# Changes to a minibinder against an Oxalobacteraceae putative lipoprotein

The target is a putative lipoprotein from Oxalobacteraceae.

Target sequence: MIKWPSAVLATGILLVAGCDKSEWNVPKISSSEQQQQAPSSNEKPGKMFQAERSEYLKTTRQELDQLRTEIDALQVKANNSGAALKADLDQKIQGFQTDLRSLEEKWQQIKDVSESRWQEIKLSFSASIEKLKKSIHETAG

Starting binder: SEEQSRANAAYLQSPIDQYFDLLAQARKAKKAYKASGDEAILAEIYRLESQIRVIEEQIKEASKLV

All structures and binding outcomes here are computed predictions, not measurements.

## Phe20Met

Phe20, on the binder's first helix, rests against target Lys106, Gln109, Ile110 and Ile121. The thing to know about Phe20Met is that it greatly weakens the predicted interaction. The variant has no reliable placement on the target. A flexible methionine probably cannot replace the broad, rigid face of the ring. The starting design remains the running best.

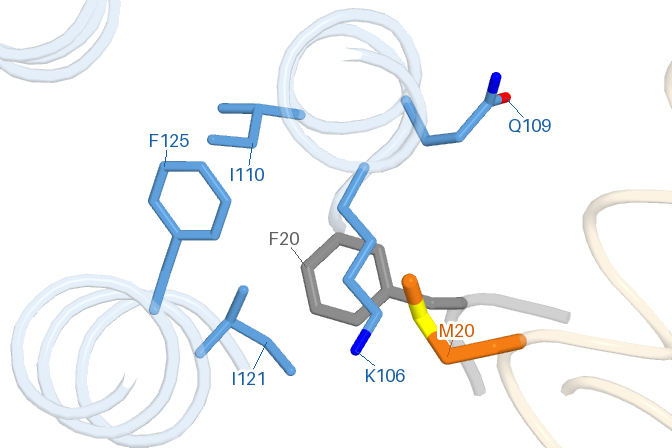
Phe20Met laid onto the earlier pose, with the old side chain gray, the new one orange, and target Lys106, Gln109, Ile110, Ile121 and Phe125 blue. These views use one predicted model apiece and draw its polar contacts as dashes; the text follows the consensus of the predictions, so the two can differ.

## Ile16Tyr, Phe20Tyr, Leu23Glu and Tyr33Leu

Along with Phe20, this step changes binder Ile16, which touches target Glu120, Ile121 and Ser124, and binder Leu23, which touches target Gln109, Asp112 and Val113. Binder Tyr33 has no lasting contact.

Model output for these changes: severely impaired binding. No convincing complex emerges. The tyrosines may crowd the interface, and Glu23 may repel target Asp112, but their effects cannot be separated.

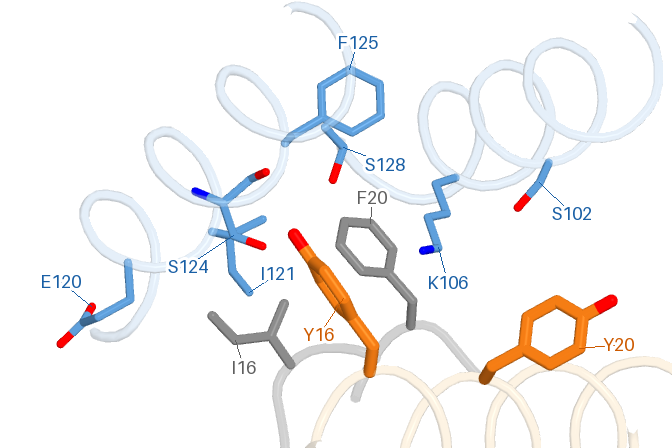
Ile16Tyr and Phe20Tyr laid onto the earlier pose, near target Lys106, Glu120, Ile121 and Ser124.

## Arg27Leu, Glu39Asp, Leu42Ala and Lys60Glu

Binder Arg27 hydrogen-bonds to target Gln109 and forms a salt bridge with target Asp112. On the binder's second helix, Lys60 lies against target Arg117, while Glu39 and Leu42 make no steady contact.

These changes, applied to this binder, yield a much looser predicted binder. Its position is uncertain. Removing positive charges from a binder that faces target Asp112 and Glu120 could contribute, though no change is isolated.

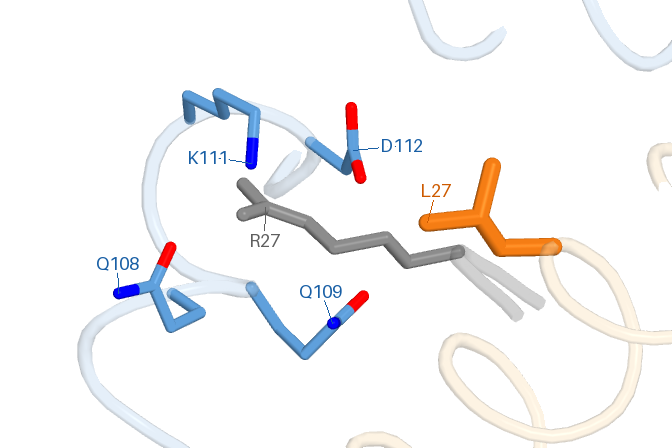
Arg27Leu with target Gln108, Gln109, Lys111 and Asp112.

## Ile16Leu, Tyr19Phe, Phe20Leu and Tyr33Phe

Binder Tyr19 covers target Val113 and Ile121 and hydrogen-bonds to the backbone of target Ser114. Its neighbours Ile16 and Phe20 also meet target Ile121, while binder Tyr33 is outside the interface.

The thing to know about these changes is that they sharply weaken the modelled interaction. No dependable pose is found. All the new side chains are hydrophobic, which suggests that exact shape, the Tyr19 hydroxyl, or both also matter.

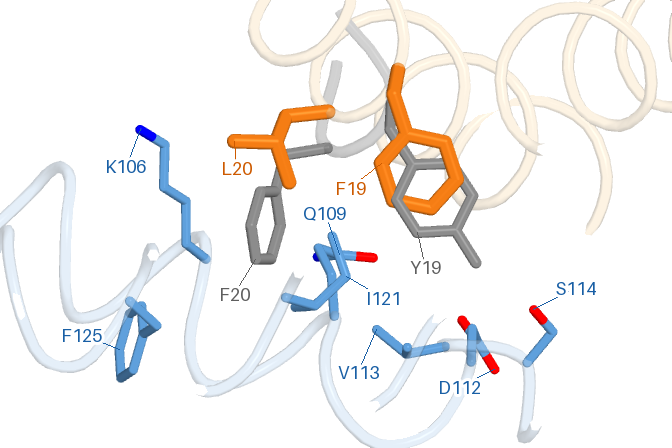
Phe20Leu and Tyr19Phe laid onto the earlier pose, near target Lys106, Gln109, Val113, Ser114 and Ile121.

## Ala9Lys, Tyr46Asn, Ser50Ala and Ser63Ala

Of these binder residues, only Ser63 steadily touches the target, hydrogen-bonding to its Glu120. Model output for the set: improved binding. It is carried forward as the running best.

Ala63 still touches target Glu120, without the hydrogen bond. The binder shifts, and its Gln13 gains a hydrogen bond to target Ser124. The other changed residues stay out of contact, so the benefit may be indirect.

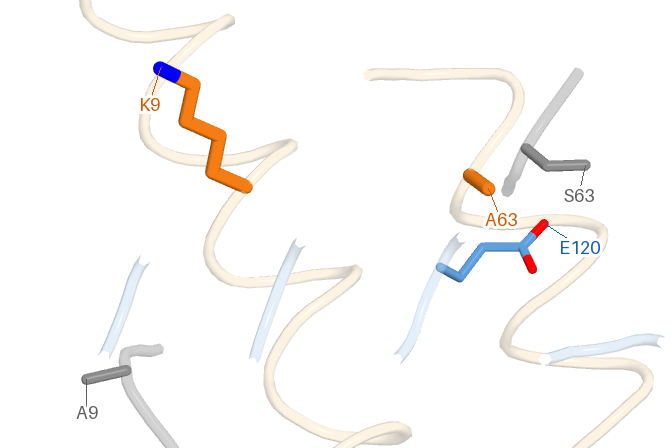
Ser63Ala and Ala9Lys with target Glu120, the old binder laid onto the new pose.

## Ile16Val, Asp17Thr, Phe20Tyr and Glu56Asp

Binder Ile16 and Phe20 both meet target Ile121, and binder Asp17 forms a salt bridge with target Lys106. Binder Glu56 hydrogen-bonds to target Ser114 and touches target Arg117.

Applied together, the changes yield a far looser predicted binder. It cannot be placed with confidence. Threonine gives up a charge, valine and aspartate shorten the reach, and tyrosine adds a hydroxyl near nonpolar surface. Any of these could be costly.

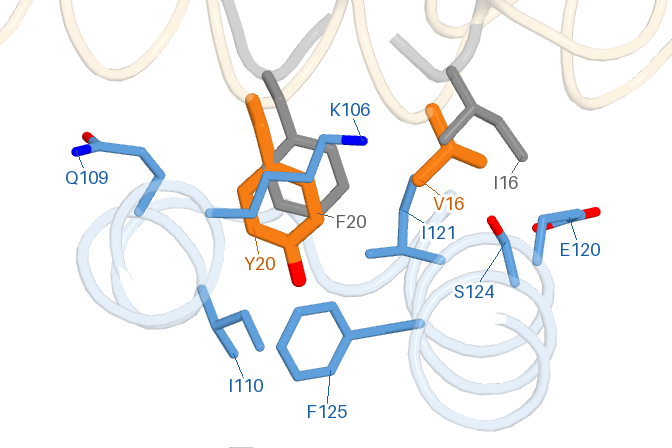
Phe20Tyr and Ile16Val laid onto the earlier pose, near target Lys106, Gln109, Ile121 and Ser124.

## Ala63Ser

This step restores serine at binder position 63, where alanine touches target Glu120. The thing to know about Ala63Ser is that it leaves the predicted interaction about the same, so Ala63 stays.

The hydrogen bond to target Glu120 returns as the pose shifts. It seems to add little, perhaps because water competes for the carboxylate. The earlier gain therefore probably owes more to the changes that accompany Ser63Ala.

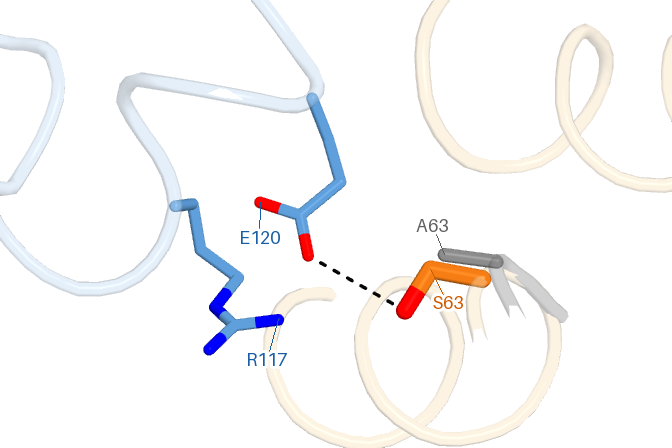
Ala63Ser with target Arg117 and Glu120.

## Pro15Leu

Pro15 sits in the binder's first helix and has no steady target contact. Model output for Pro15Leu: improved binding. The change joins the running best.

The pose shifts, but Leu15 makes no lasting contact either, so contacts do not explain the gain. Proline lacks the backbone NH used in helical hydrogen bonds, and leucine may steady the stretch carrying binder Ile16, Tyr19 and Phe20.

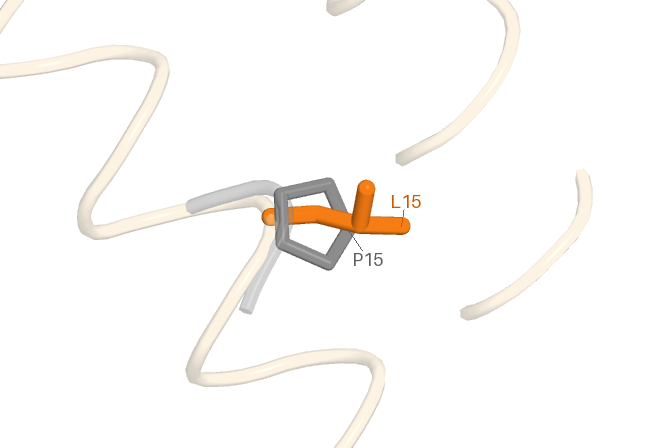
Pro15Leu, the old binder laid onto the new pose, with no target residue near enough to draw.

## Ala24Ile

Binder Ala24 sits against target Gln109. Ala24Ile, applied to this binder, yields a much looser predicted binder.

Ile24 reaches target Glu105 as well as Gln109, but the binder moves. Its Phe20 loses target Ile110, and its Leu23 loses target Val113. The larger side chain seems to act as a wedge, prying apart hydrophobic contacts nearby.

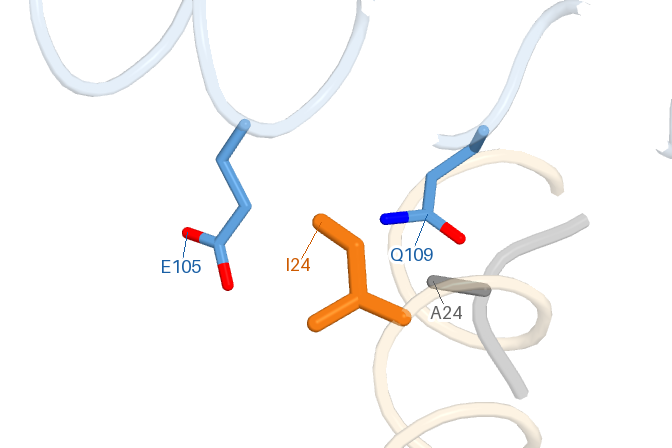
Ala24Ile with target Glu105 and Gln109.

## Tyr19His, Glu56Asn, Ile59Leu and Lys64Gln

Binder Tyr19 and Glu56 both hydrogen-bond to target Ser114. Binder Ile59 leans on target Arg117 and Glu120, while binder Lys64 has no steady partner.

The thing to know about this set is that it greatly weakens the computed interaction. No trustworthy pose results. Shortening both partners of the target loop at Ser114 is a plausible cause, though the other changes may contribute.

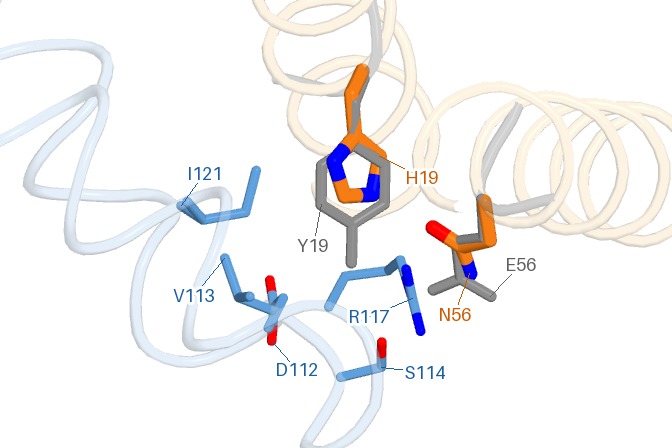
Tyr19His and Glu56Asn laid onto the earlier pose, near target Val113, Ser114, Arg117 and Ile121.

## Ile16Phe, Phe20Tyr, Leu23Ala and Ile59Lys

Between them, binder Ile16, Phe20 and Leu23 cover target Ile110, Val113 and Ile121. Binder Ile59 meets target Arg117 and Glu120. Model output for these changes: severely impaired binding.

The binder lands elsewhere. Its Phe16 touches target Leu123, Ser126, Ala127 and Glu130, while its Tyr20 lies by target Tyr56 and hydrogen-bonds to target Glu63 and Ser126. Binder Ala23 meets target Thr59, and binder Lys59 pairs with target Glu130 but approaches the like-charged Lys133. These contacts apparently cannot make up for losing the original fit.

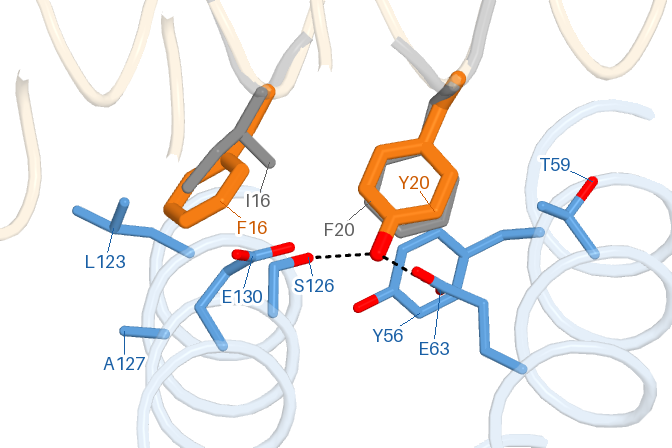
Phe20Tyr and Ile16Phe with target Tyr56, Glu63, Leu123, Ser126 and Glu130, the old binder laid onto the new pose.

## Gln13Leu, Ala24Lys, Arg27Glu and Ile59Leu

Binder Gln13 hydrogen-bonds to target Ser124, Ala24 touches target Gln109, and Ile59 touches target Arg117 and Glu120. Binder Arg27 now hydrogen-bonds to the backbone of target Gln108, close to the positive Lys111.

Applied together, the changes yield a binder predicted to be about equivalent to the running best, and they are not kept. In a different pose, Leu13 meets target Asp99 and Leu103, and Leu59 meets target Glu120 and Ser124. Lys24 only grazes target Gln109, and Glu27 has no steady contact. Gains and losses may cancel, and flexible lysine may bend aside where isoleucine cannot.

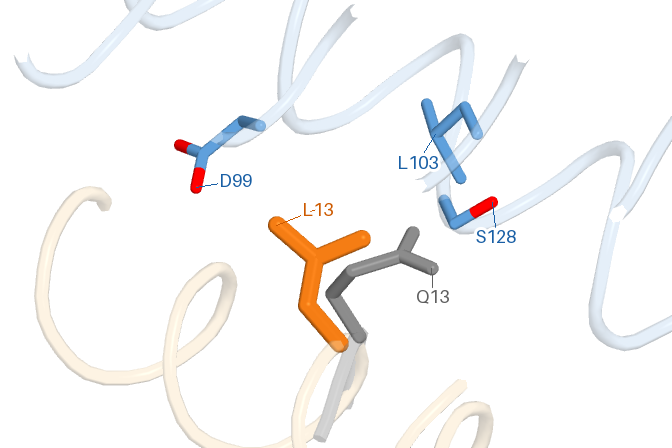
Gln13Leu with target Asp99, Leu103 and Ser128, the old binder laid onto the new pose.

## Ala63Val

Binder Ala63 lies against target Glu120. The thing to know about Ala63Val is that it sharply weakens the predicted interaction.

Val63 keeps that contact in a shifted pose, so contacts alone do not explain the loss. Since alanine and serine both suit this position, valine's branched side chain may be too bulky.

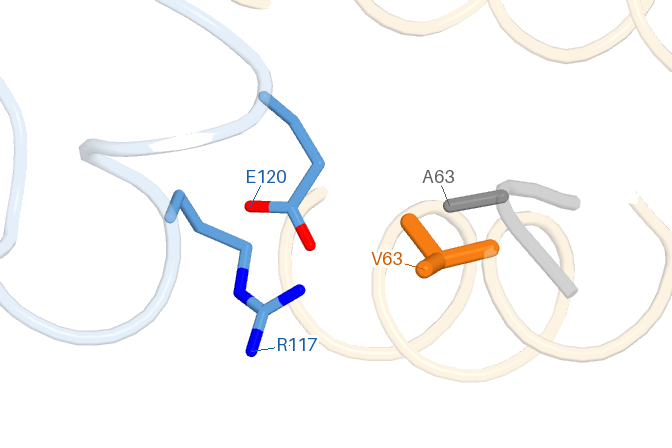
Ala63Val with target Arg117 and Glu120.

## Ala40Asp

Ala40, on the binder's second helix, has no lasting target contact. Model output for Ala40Asp: essentially unaltered binding, so the running best stands. The pose shifts, but Asp40 also stays clear of the target, and its charge is probably too distant to matter.

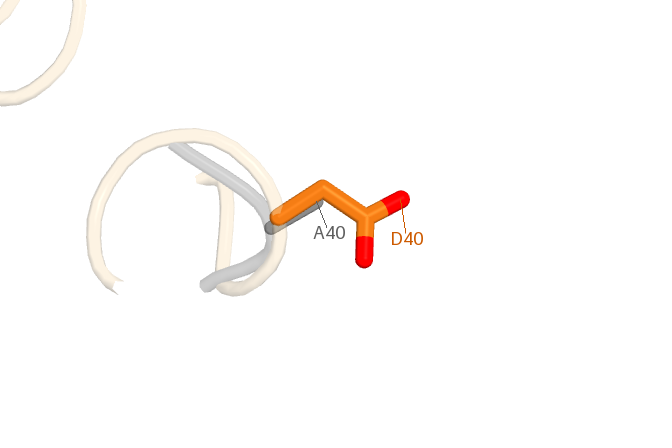
Ala40Asp, the old binder laid onto the new pose, with no target residue near enough to draw.

## Ile16Leu

Binder Ile16 nestles against target Ile121 and Ser124. Ile16Leu, applied alone, yields a far looser predicted binder.

The variant finds no reliable pose. Leucine has the same size as isoleucine but branches one carbon farther from the backbone, so this site appears to select for shape as well as hydrophobicity.

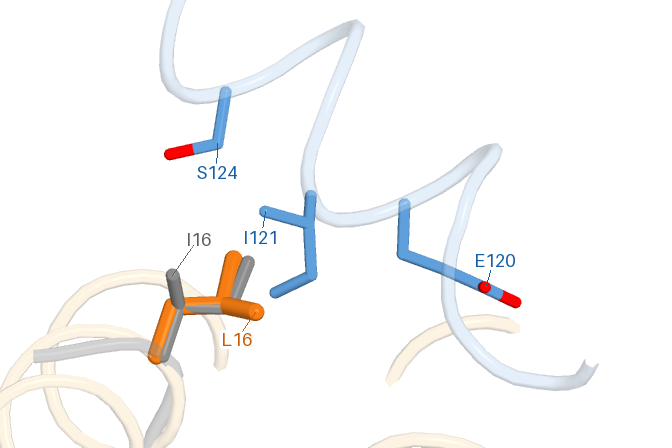
Ile16Leu laid onto the earlier pose, near target Glu120, Ile121 and Ser124.

## Glu39Leu, Ala43Arg, Glu49Asp and Ala63Ser

Among these residues of the binder's second helix, only Ala63 steadily contacts the target, at its Glu120. The thing to know about this set is that it leaves the modelled interaction much as it is. It is not carried forward.

The pose shifts and Ser63 again hydrogen-bonds to target Glu120, with no evident benefit. The other new side chains remain outside the interface, which probably explains why they are tolerated.

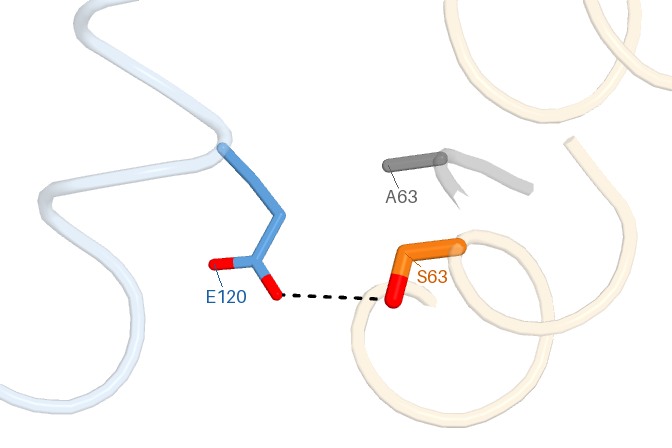
Ala63Ser with target Glu120.

## Leu23Gly

Binder Leu23 spans target Gln109, Asp112 and Val113. Model output for Leu23Gly: greatly impaired binding.

Gly23 hardly reaches target Gln109. As the binder shifts, its Phe20 gains a backbone hydrogen bond to that residue, but its Ala24 loses touch with it. The salt bridge from binder Asp17 to target Lys106 disappears, as does the hydrogen bond from binder Tyr19 to target Ser114. Leucine probably holds the helix in register, and glycine may also make it less stable.

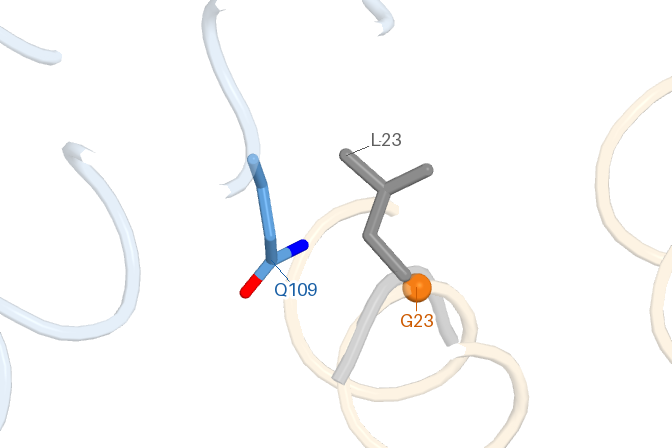
Leu23Gly with target Gln109, the old binder laid onto the new pose.

## Tyr19His

Binder Tyr19 lies over target Val113 and Ile121 and hydrogen-bonds to the backbone of target Ser114. Tyr19His, applied alone, yields a much looser predicted binder.

No convincing complex forms. Histidine is shorter and more polar, so it probably cannot both cover the nonpolar surface and reach the target loop.

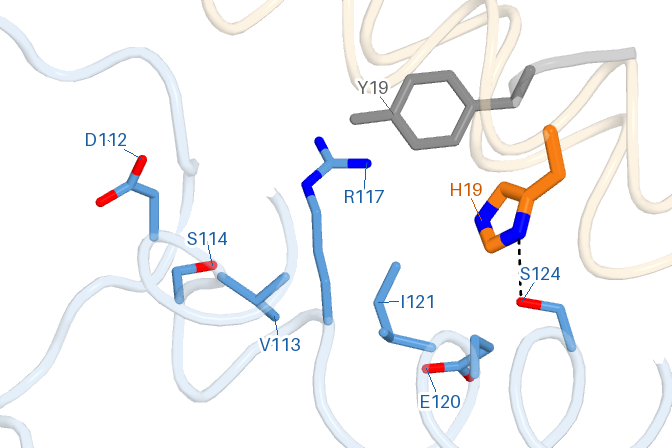
Tyr19His with target Asp112, Val113, Ser114, Arg117 and Ile121.

## The resulting design

The overall best carries Ala9Lys, Tyr46Asn, Ser50Ala and Ser63Ala, together with Pro15Leu.

Final sequence: SEEQSRANKAYLQSLIDQYFDLLAQARKAKKAYKASGDEAILAEINRLEAQIRVIEEQIKEAAKLV

Its predicted binding is far better than that of the starting design, and its interface is modelled with confidence. Of the changed residues, only Ala63 steadily touches the target.

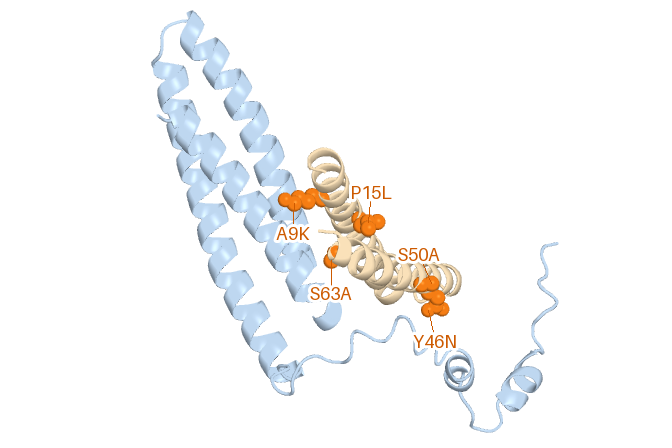
The whole final complex, with the target pale blue, the binder pale orange and side chains that differ from the start as orange spheres.

## What this target wants from a binder

The predictions favor a helix fitted closely to target Ile110, Val113 and Ile121. On the binder, that means isoleucine's branching at 16, a tyrosine at 19 that reaches the target Ser114 backbone, a phenyl ring at 20 and leucine's bulk at 23. The single change tried at each of these positions causes a large predicted loss.

Around this core, the favored design pairs binder Asp17 with target Lys106, Gln13 with target Ser124, and Glu56 with target Ser114. Binder Ile59 and Lys60 rest against target Arg117, and binder Arg27 reaches the target Gln108 backbone. None of these is changed alone, so their individual worth is less certain.

The predictions also favor alanine or serine at binder position 63, alanine at 24, and leucine over proline at 15. They argue against branched bulk such as Ile24 or Val63, and against even conservative swaps in the core. Positions outside the interface appear to offer the most room for change.